The target is a MoaD/ThiS family protein from Planctomycetota: MKMQDHVKTVLKNDSQPDLGCGTLVVNLFAGLAEVAGTRQIQLDWKSGTAEVLRIQLGQICPSIVKLLSLSAIAIEHEVVDDTMLVCEGAEVNVFPPVSGG

The starting antibody Fv, numbered sequentially along each chain: VH: EVQLQQPGPVLVKPGPSVKISCKASGFTITDYAIHWVKQSHGKSLEWIGLVASEYDVTYYNQQFKGKATLTVDTSSSTAYMDLNSLTSEDSAVYYCTRLDDLYDYFDVWGTGTTVTVSS VL: QIVLTQSPALMAASPGEKVTITCSVSSSILTFWLHWYQQKSETSPKPWIYGASKLASGVPVRFSGSGSGTSYSLTISSMEAEDAATYYCQQLGNYPYTFGGGTKLEIK

In silico complex, binder last:
Amino acid sequence: MKMQDHVKTVLKNDSQPDLGCGTLVVNLFAGLAEVAGTRQIQLDWKSGTAEVLRIQLGQICPSIVKLLSLSAIAIEHEVVDDTMLVCEGAEVNVFPPVSGG
Amino acid sequence: EVQLQQPGPVLVKPGPSVKISCKASGFTITDYAIHWVKQSHGKSLEWIGLVASEYDVTYYNQQFKGKATLTVDTSSSTAYMDLNSLTSEDSAVYYCTRLDDLYDYFDVWGTGTTVTVSS
Amino acid sequence: QIVLTQSPALMAASPGEKVTITCSVSSSILTFWLHWYQQKSETSPKPWIYGASKLASGVPVRFSGSGSGTSYSLTISSMEAEDAATYYCQQLGNYPYTFGGGTKLEIK
Repeated sequence: MKMQDHVKTVLKNDSQPDLGCGTLVVNLFAGLAEVAGTRQIQLDWKSGTAEVLRIQLGQICPSIVKLLSLSAIAIEHEVVDDTMLVCEGAEVNVFPPVSGG
Repeated sequence: EVQLQQPGPVLVKPGPSVKISCKASGFTITDYAIHWVKQSHGKSLEWIGLVASEYDVTYYNQQFKGKATLTVDTSSSTAYMDLNSLTSEDSAVYYCTRLDDLYDYFDVWGTGTTVTVSS
Repeated sequence: QIVLTQSPALMAASPGEKVTITCSVSSSILTFWLHWYQQKSETSPKPWIYGASKLASGVPVRFSGSGSGTSYSLTISSMEAEDAATYYCQQLGNYPYTFGGGTKLEIK
């Protein structure tokens, strides 16, 4: 299964409210939530690339660093590469690799 | 074919502990988090916690910290829950269940173990 | 922690009747993390509806789920005797994971 197709299926009828300026809320799916001990990470964020976001998430939650390096970041329901710009208040969802039952 | 097998009913005395097994078959136990759920006398279900052996992670509902200990023996493909300091309030049906890693719902449930703590 | 309130707690329906069961969630969650389980007497719960609206394997198409945010429902378009069971909603949007109190559905 392609990760983009999974993301679209999972998030089809959902959106998160705008959280205001200067912050970002990142939703953690499947094993990421288990390793993090939370479903969400909130961080101070103005703008930056998905690469910078990945680094900062790992600083906030060191336990996820290894799994996060293998995980897809979706912005506004689209899987992005690490060069994509992420703005404050964007809807961010992070999906680890999955075995697919 | 995918199954979580639990022991049948157990009758125990107040005070000591009981260890409930949850044998996985038809899947690799390290690929999924195993969760435990308590159901008291046909009441609502209470989430106890999880063990994700792939990540060496255990997480407990605060209501069950100190009451339940969750482990996995990967060589026998068996998850365990140890309930200590038993009282009549621990009398319930206990389920192990598997969390689906695509859609995050409990897709496979154990057969259930009824624990009766004699007063 | 997130509280799920199901309504009604108990109901009965005749064959062919439409049944609606509701689940109110104390704070908003993604529909992806709202699920329903069916439990019959003396058996384990079964996955029934996941992600608020998707039917689990083997679930008859007369069942449907809907909702978002804080308000969700399970609907049976035409009640059948085999549908008599207790239905639980569940959220996995925040730890600790929680279940609704259940709706016991009986056949008249």

Every structure and outcome here is a computer prediction, and none has been measured in a lab.

Would heavy-chain Y32->L + V57->Y + D104->T tighten or loosen the predicted grip on the target?

Result: Loosen it sharply, and the model cannot place the variant reliably. In the starting design, heavy-chain Y32 hydrogen-bonds to the backbone of target G101, while V57 only grazes target E34 and V35. Heavy-chain D104 forms a salt bridge with target R39 and a hydrogen bond to the A30 backbone. Threonine cannot supply that charge, which may be part of the problem. The starting design remains the incumbent.

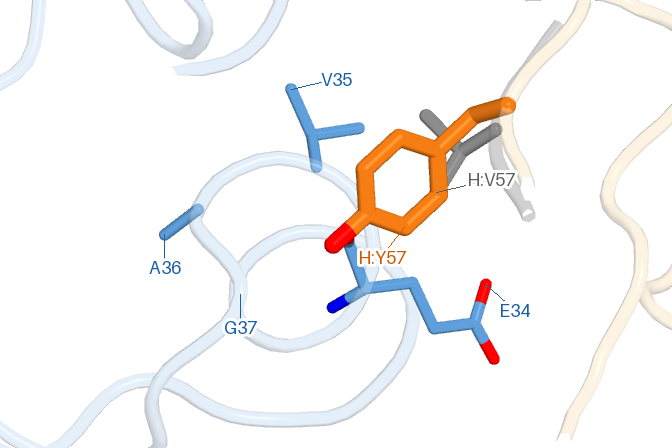
Heavy-chain V57->Y overlaid on the earlier pose near target E34, V35 and G37, with the old side chain gray, the new one orange and target residues blue. These views use one predicted model apiece and draw its polar contacts as dashes; the text follows the consensus of the predictions, so the two can differ.

If we swap in heavy-chain Y55->N + light-chain L92->D, is the binder predicted to hold on any differently?

Result: Yes, it loses much of its hold, with no dependable pose. Heavy-chain Y55, in CDR-H2, lies against target G31, V35 and L67, a nonpolar helical patch that small, polar asparagine would probably cover poorly. Light-chain L92 bonds to target R39 through its backbone, which aspartate could in principle do too.

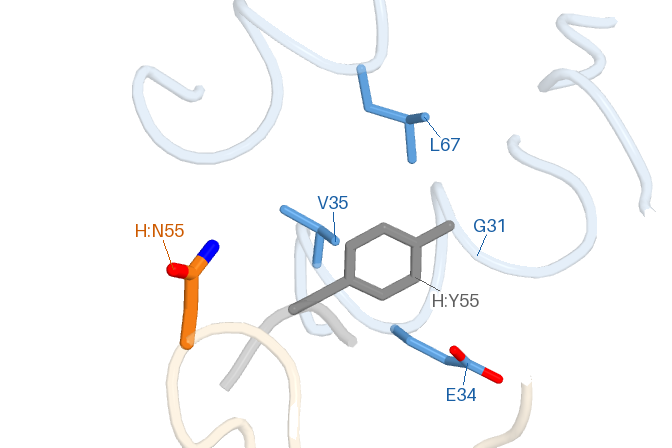
Heavy-chain Y55->N overlaid on the earlier pose, beside target G31, V35 and L67.

Does heavy-chain L50->N + light-chain L30->G leave the predicted affinity intact?

Result: No, it drops. Heavy-chain L50 rests against target E34, and asparagine turns that into a hydrogen bond. Light-chain L30 leans on target D14, whereas glycine only brushes Q16 and Q40. The binder also shifts, gaining contacts around target E34 to G37 but breaking the hydrogen bonds from heavy-chain D101 to target S99 and from heavy-chain L102 to target H6. The new contacts apparently do not repay the losses.

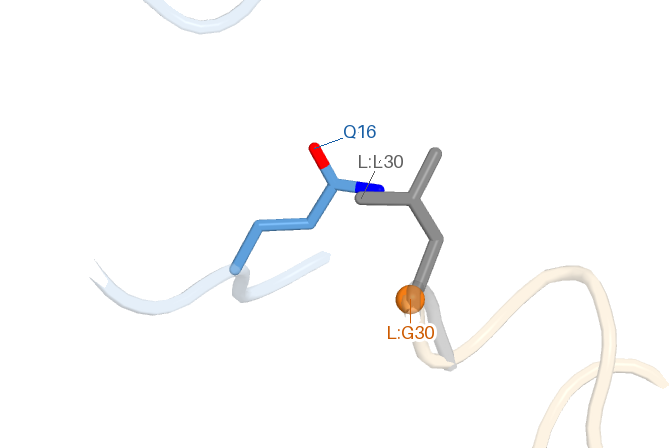
Light-chain L30->G near target Q16, with the old binder overlaid on the new pose.

Would heavy-chain D101->I + L102->G + D104->K be a gain or a loss for predicted binding?

Result: A large loss, leaving the binder's position unresolved. All three sit in CDR-H3. Heavy-chain D101 hydrogen-bonds to S99 and G100 in the target's tail, which isoleucine's side chain cannot do, and L102 nestles against target H6, V98 and G100. Lysine at heavy-chain 104 would put a positive charge beside target R39, a plausible source of repulsion.

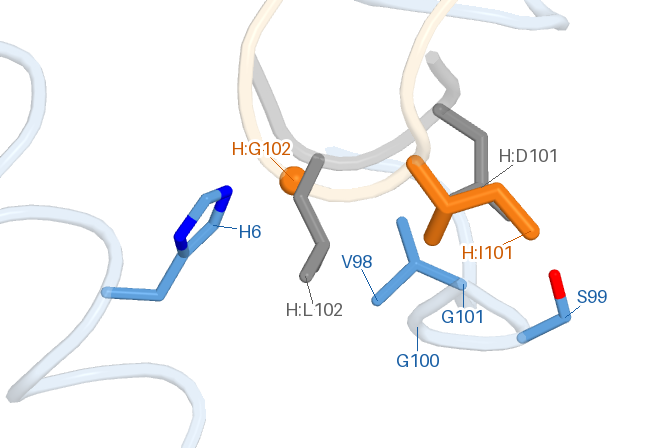
Heavy-chain D101->I + L102->G overlaid on the earlier pose, with target H6 and V98 to G101.

Is heavy-chain A33->Y + L102->H + D104->M expected to tighten or loosen the grip?

Result: Loosen it greatly, and no trustworthy complex emerges. Heavy-chain A33 only skims target E34, and there may be no room for tyrosine. Histidine makes heavy-chain 102 more polar beside target V98, while methionine at 104 again forfeits the salt bridge to target R39.

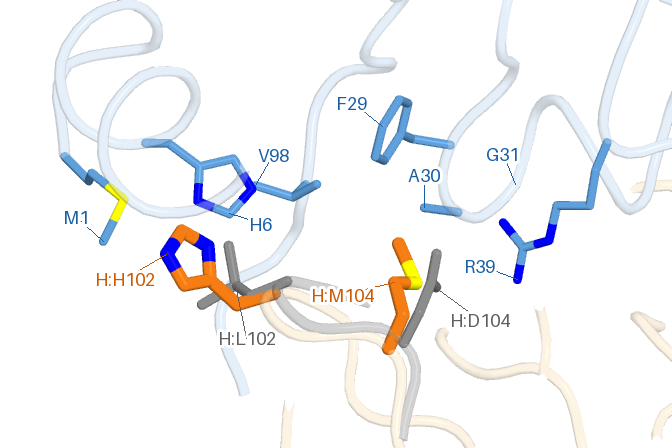
Heavy-chain D104->M + L102->H overlaid on the earlier pose, near target H6, A30, R39 and V98.

With heavy-chain L102->G + light-chain K54->L swapped in, does the modelled hold change?

Result: Yes, it holds on better, and this variant becomes the incumbent. Light-chain K54 hardly reaches target T9, but leucine settles against target V10, a natural nonpolar pairing. Glycine at heavy-chain 102 gives up leucine's packing, and heavy-chain Y32 loses its bond to target G101. In exchange, heavy-chain D31 gains a backbone hydrogen bond to target S99, and heavy-chain Y103 bonds to target H6. Glycine may let the loop seat differently, though either substitution could be behind the gain.

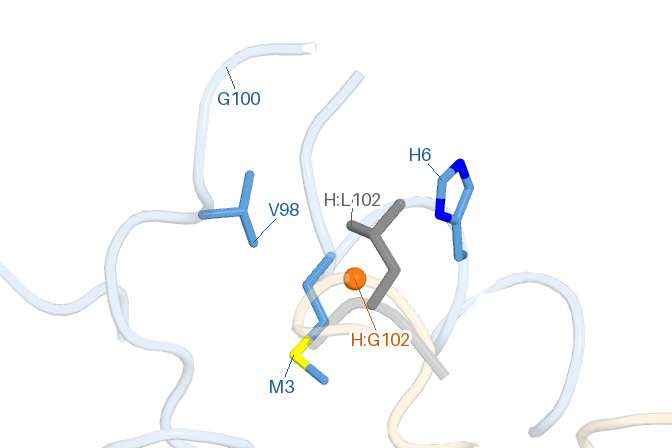
Heavy-chain L102->G with target M3, H6, V98 and G100.

Does the computed affinity survive heavy-chain D101->I + light-chain T31->S + W33->F?

Result: No, it falls steeply. Isoleucine loses the hydrogen bonds heavy-chain D101 makes to target S99, and the recently gained bonds from heavy-chain D31 and Y103 go too. Light-chain W33, a framework residue, spans target N27, L28, F29 and R39, while the smaller phenylalanine covers only F29 and R39. Serine at light-chain 31 hydrogen-bonds to target D14, evidently too little to compensate.

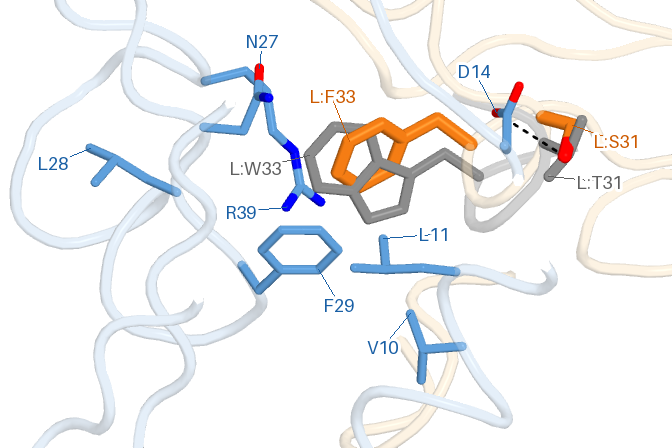
Light-chain W33->F + T31->S with target D14, N27, L28, F29 and R39.

Does the model count heavy-chain Y55->L + G102->P as a gain or a loss for binding?

Result: A heavy loss, with no credible placement. Leucine keeps heavy-chain 55 nonpolar but lacks the broad ring that covers target G31, V35 and L67. Heavy-chain G102 makes only faint contact near target H6, yet proline would restrict the backbone of CDR-H3. Either change could be responsible.

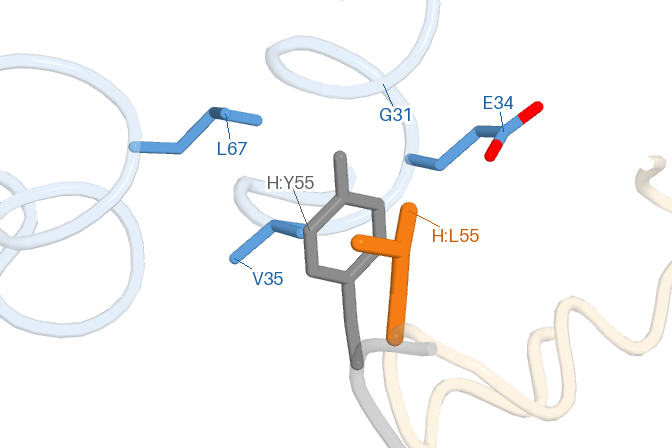
Heavy-chain Y55->L beside target G31, E34, V35 and L67.

Would heavy-chain D31->H + D104->H make the predicted grip tighter or looser?

Result: Much looser, and the pose is uncertain. Heavy-chain D31 touches target S99 and bonds to it through the backbone, so histidine need not break that link. At heavy-chain 104, histidine can hydrogen-bond but offers target R39 no negative charge, making this the likelier culprit.

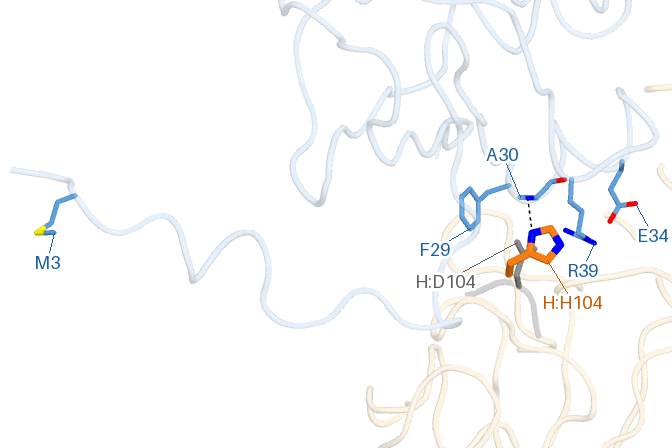
Heavy-chain D104->H with target F29, A30 and R39.

If we bring in heavy-chain Y59->F + Y103->V + light-chain F32->K, is the binder expected to hold differently?

Result: Yes, far more weakly. Light-chain F32 sits among nonpolar target M3, V7, V10 and F29. Lysine keeps F29, reaches L11, forms salt bridges with target D14 and E91, and hydrogen-bonds to N93. Meanwhile, valine at heavy-chain 103 loses tyrosine's hold on target H6, phenylalanine at heavy-chain 59 eases off target G37, and light-chain L54 leaves target V10. Exposed salt bridges often add little, and here they may not offset the lost packing.

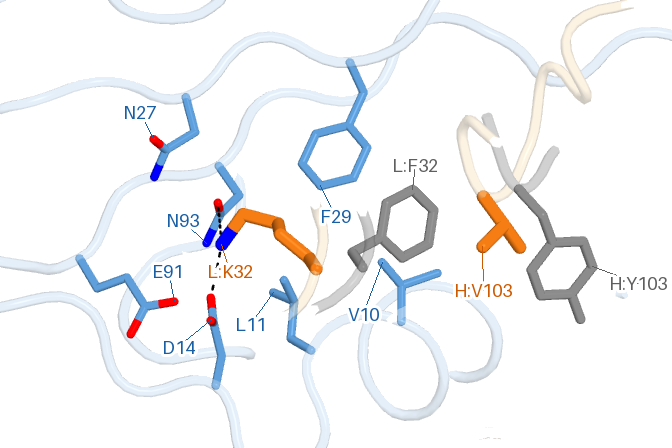
Light-chain F32->K + heavy-chain Y103->V with target V10, D14, F29, E91 and N93.

Does heavy-chain D101->I + F106->L + light-chain T31->S preserve the predicted affinity?

Result: No, it drops a long way. Neither residue at heavy-chain 106 makes lasting contact with the target. Light-chain S31 again bonds to target D14, while heavy-chain I101 again loses the bonds to target S99, along with those from heavy-chain D31 and Y103. This repeat casts suspicion on D101->I, although T31->S is present both times.

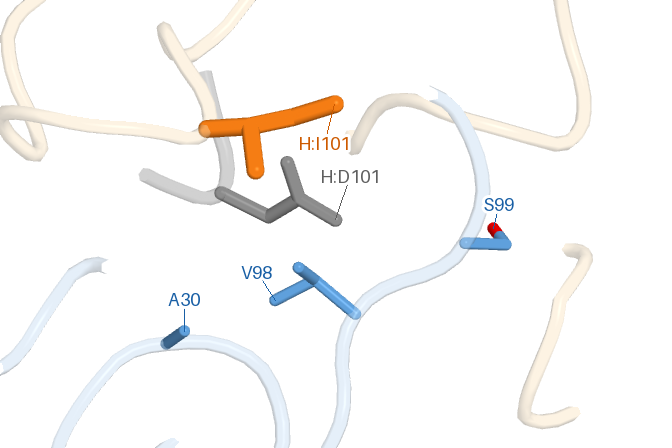
Heavy-chain D101->I with target A30, V98 and S99.

Would heavy-chain D31->S + V57->M be a predicted gain or loss for binding?

Result: A large loss. Serine at heavy-chain 31 lets go of target S99, even though aspartate's bond used the backbone. Methionine at heavy-chain 57 reaches target S63, where valine only grazed E34 and V35. New contacts gather around target E34, but heavy-chain Y55 comes away from target G31 and L67, so the longer neighbor may be unseating it.

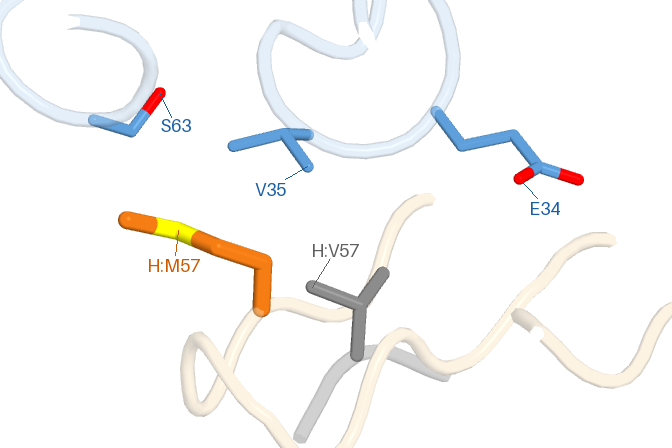
Heavy-chain V57->M with target E34, V35 and S63.

Should heavy-chain Y55->M + light-chain W33->Y tighten or loosen the modelled grip?

Result: Loosen it severely, with no convincing docked arrangement. Flexible methionine replaces the flat ring over target G31, V35 and L67. Tyrosine offers less surface than tryptophan to target N27, L28, F29 and R39. Both sites plausibly need their original large aromatics, but this variant cannot separate them.

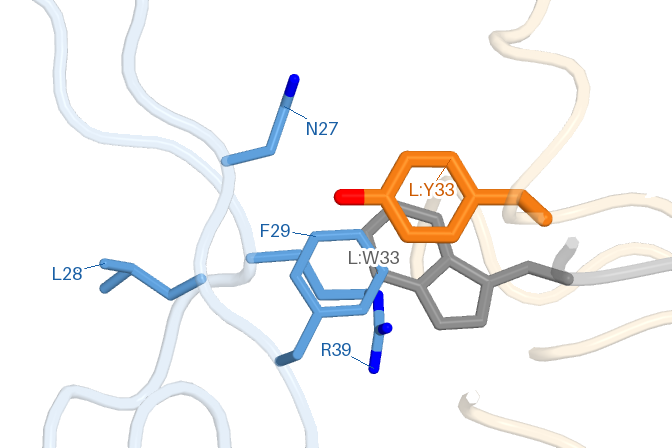
Light-chain W33->Y with target N27, L28, F29 and R39.

If we swap in heavy-chain Y32->M + light-chain F32->T + L92->V, does the predicted hold differ?

Result: Yes, it improves, and this variant is the new incumbent. Light-chain T32 gives up phenylalanine's contacts with target M3 and V7 but keeps V10 and F29, adding hydrogen bonds to the V10 backbone and, through its own backbone, to D14. Heavy-chain M32 stays marginal near target S99, and light-chain V92 retains the backbone bond to target R39.

Nearby, light-chain S53 bonds to target N13, and heavy-chain Y103 replaces light-chain L54 against target V10 while losing its bond to H6. Threonine's mix of a methyl and a hydroxyl is an appealing explanation, but its effect is not isolated.

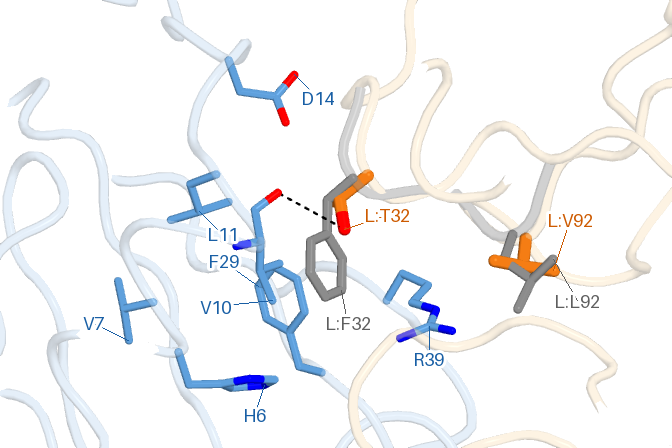
Light-chain F32->T + L92->V with target V10, D14, F29 and R39.

Does heavy-chain D101->I + D104->K + light-chain T32->F leave the computed affinity intact?

Result: No, it plunges, and the model finds no firm placement. The heavy-chain substitutions remove the aspartates that engage target S99 and R39. Restoring light-chain F32 removes the hydroxyl available to the target V10 backbone, but phenylalanine served in earlier incumbents, so the aspartates probably matter more.

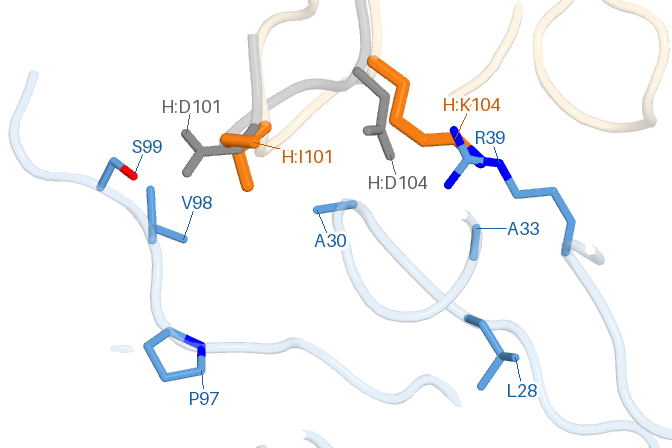
Heavy-chain D101->I + D104->K overlaid on the earlier pose, with target A30, R39, V98 and S99.

Is heavy-chain A33->E + Y55->V expected to be a gain or a loss for binding?

Result: A major loss, without a reliable pose. Glutamate in place of heavy-chain A33 would bring a like charge close to target E34. Valine is probably too short to cover target G31, V35 and L67 as heavy-chain Y55 does.

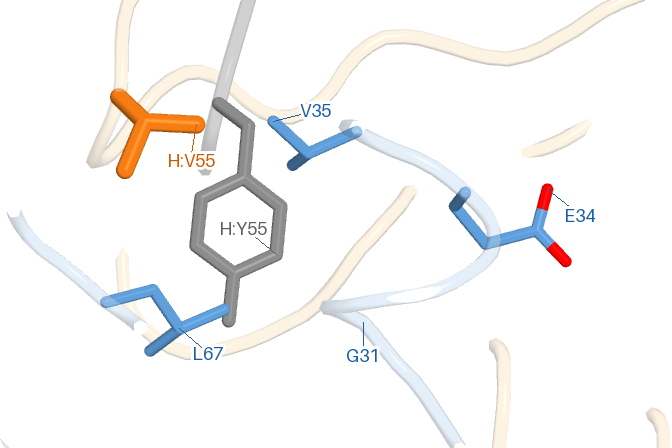
Heavy-chain Y55->V with target G31, E34, V35 and L67.

The best design carries heavy-chain Y32->M + L102->G and light-chain F32->T + K54->L + L92->V. It is predicted to bind far better than the start, with moderate confidence in its interface.

Its sequence: VH: EVQLQQPGPVLVKPGPSVKISCKASGFTITDMAIHWVKQSHGKSLEWIGLVASEYDVTYYNQQFKGKATLTVDTSSSTAYMDLNSLTSEDSAVYYCTRLDDGYDYFDVWGTGTTVTVSS VL: QIVLTQSPALMAASPGEKVTITCSVSSSILTTWLHWYQQKSETSPKPWIYGASLLASGVPVRFSGSGSGTSYSLTISSMEAEDAATYYCQQVGNYPYTFGGGTKLEIK

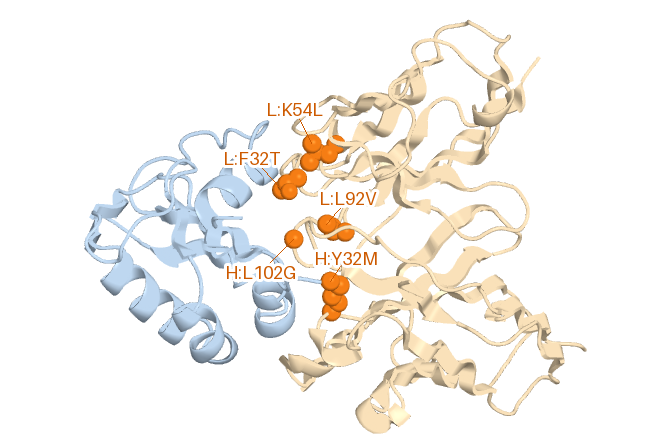
The final complex, with the target pale blue, the binder pale orange and the side chains that differ from the start as orange spheres.

The predictions favor keeping both CDR-H3 aspartates: heavy-chain D101 for hydrogen bonds to target S99, and D104 for target R39 and the A30 backbone. Light-chain Y97 and the V92 backbone also bond to that arginine. They favor large aromatics at heavy-chain 55 over target G31, V35 and L67, at heavy-chain 103 against target H6 and V10, and at light-chain 33 over target N27, F29 and R39. Smaller residues appear to suit heavy-chain 102, where glycine lies by target H6, and light-chain 32, where threonine joins T31 in bonding to target D14.

Since every variant combines substitutions, these preferences are inferences. They argue against neutralizing or reversing the aspartates' charges, shrinking the aromatic anchors, crowding heavy-chain 33 and 57, or giving up established packing for new salt bridges.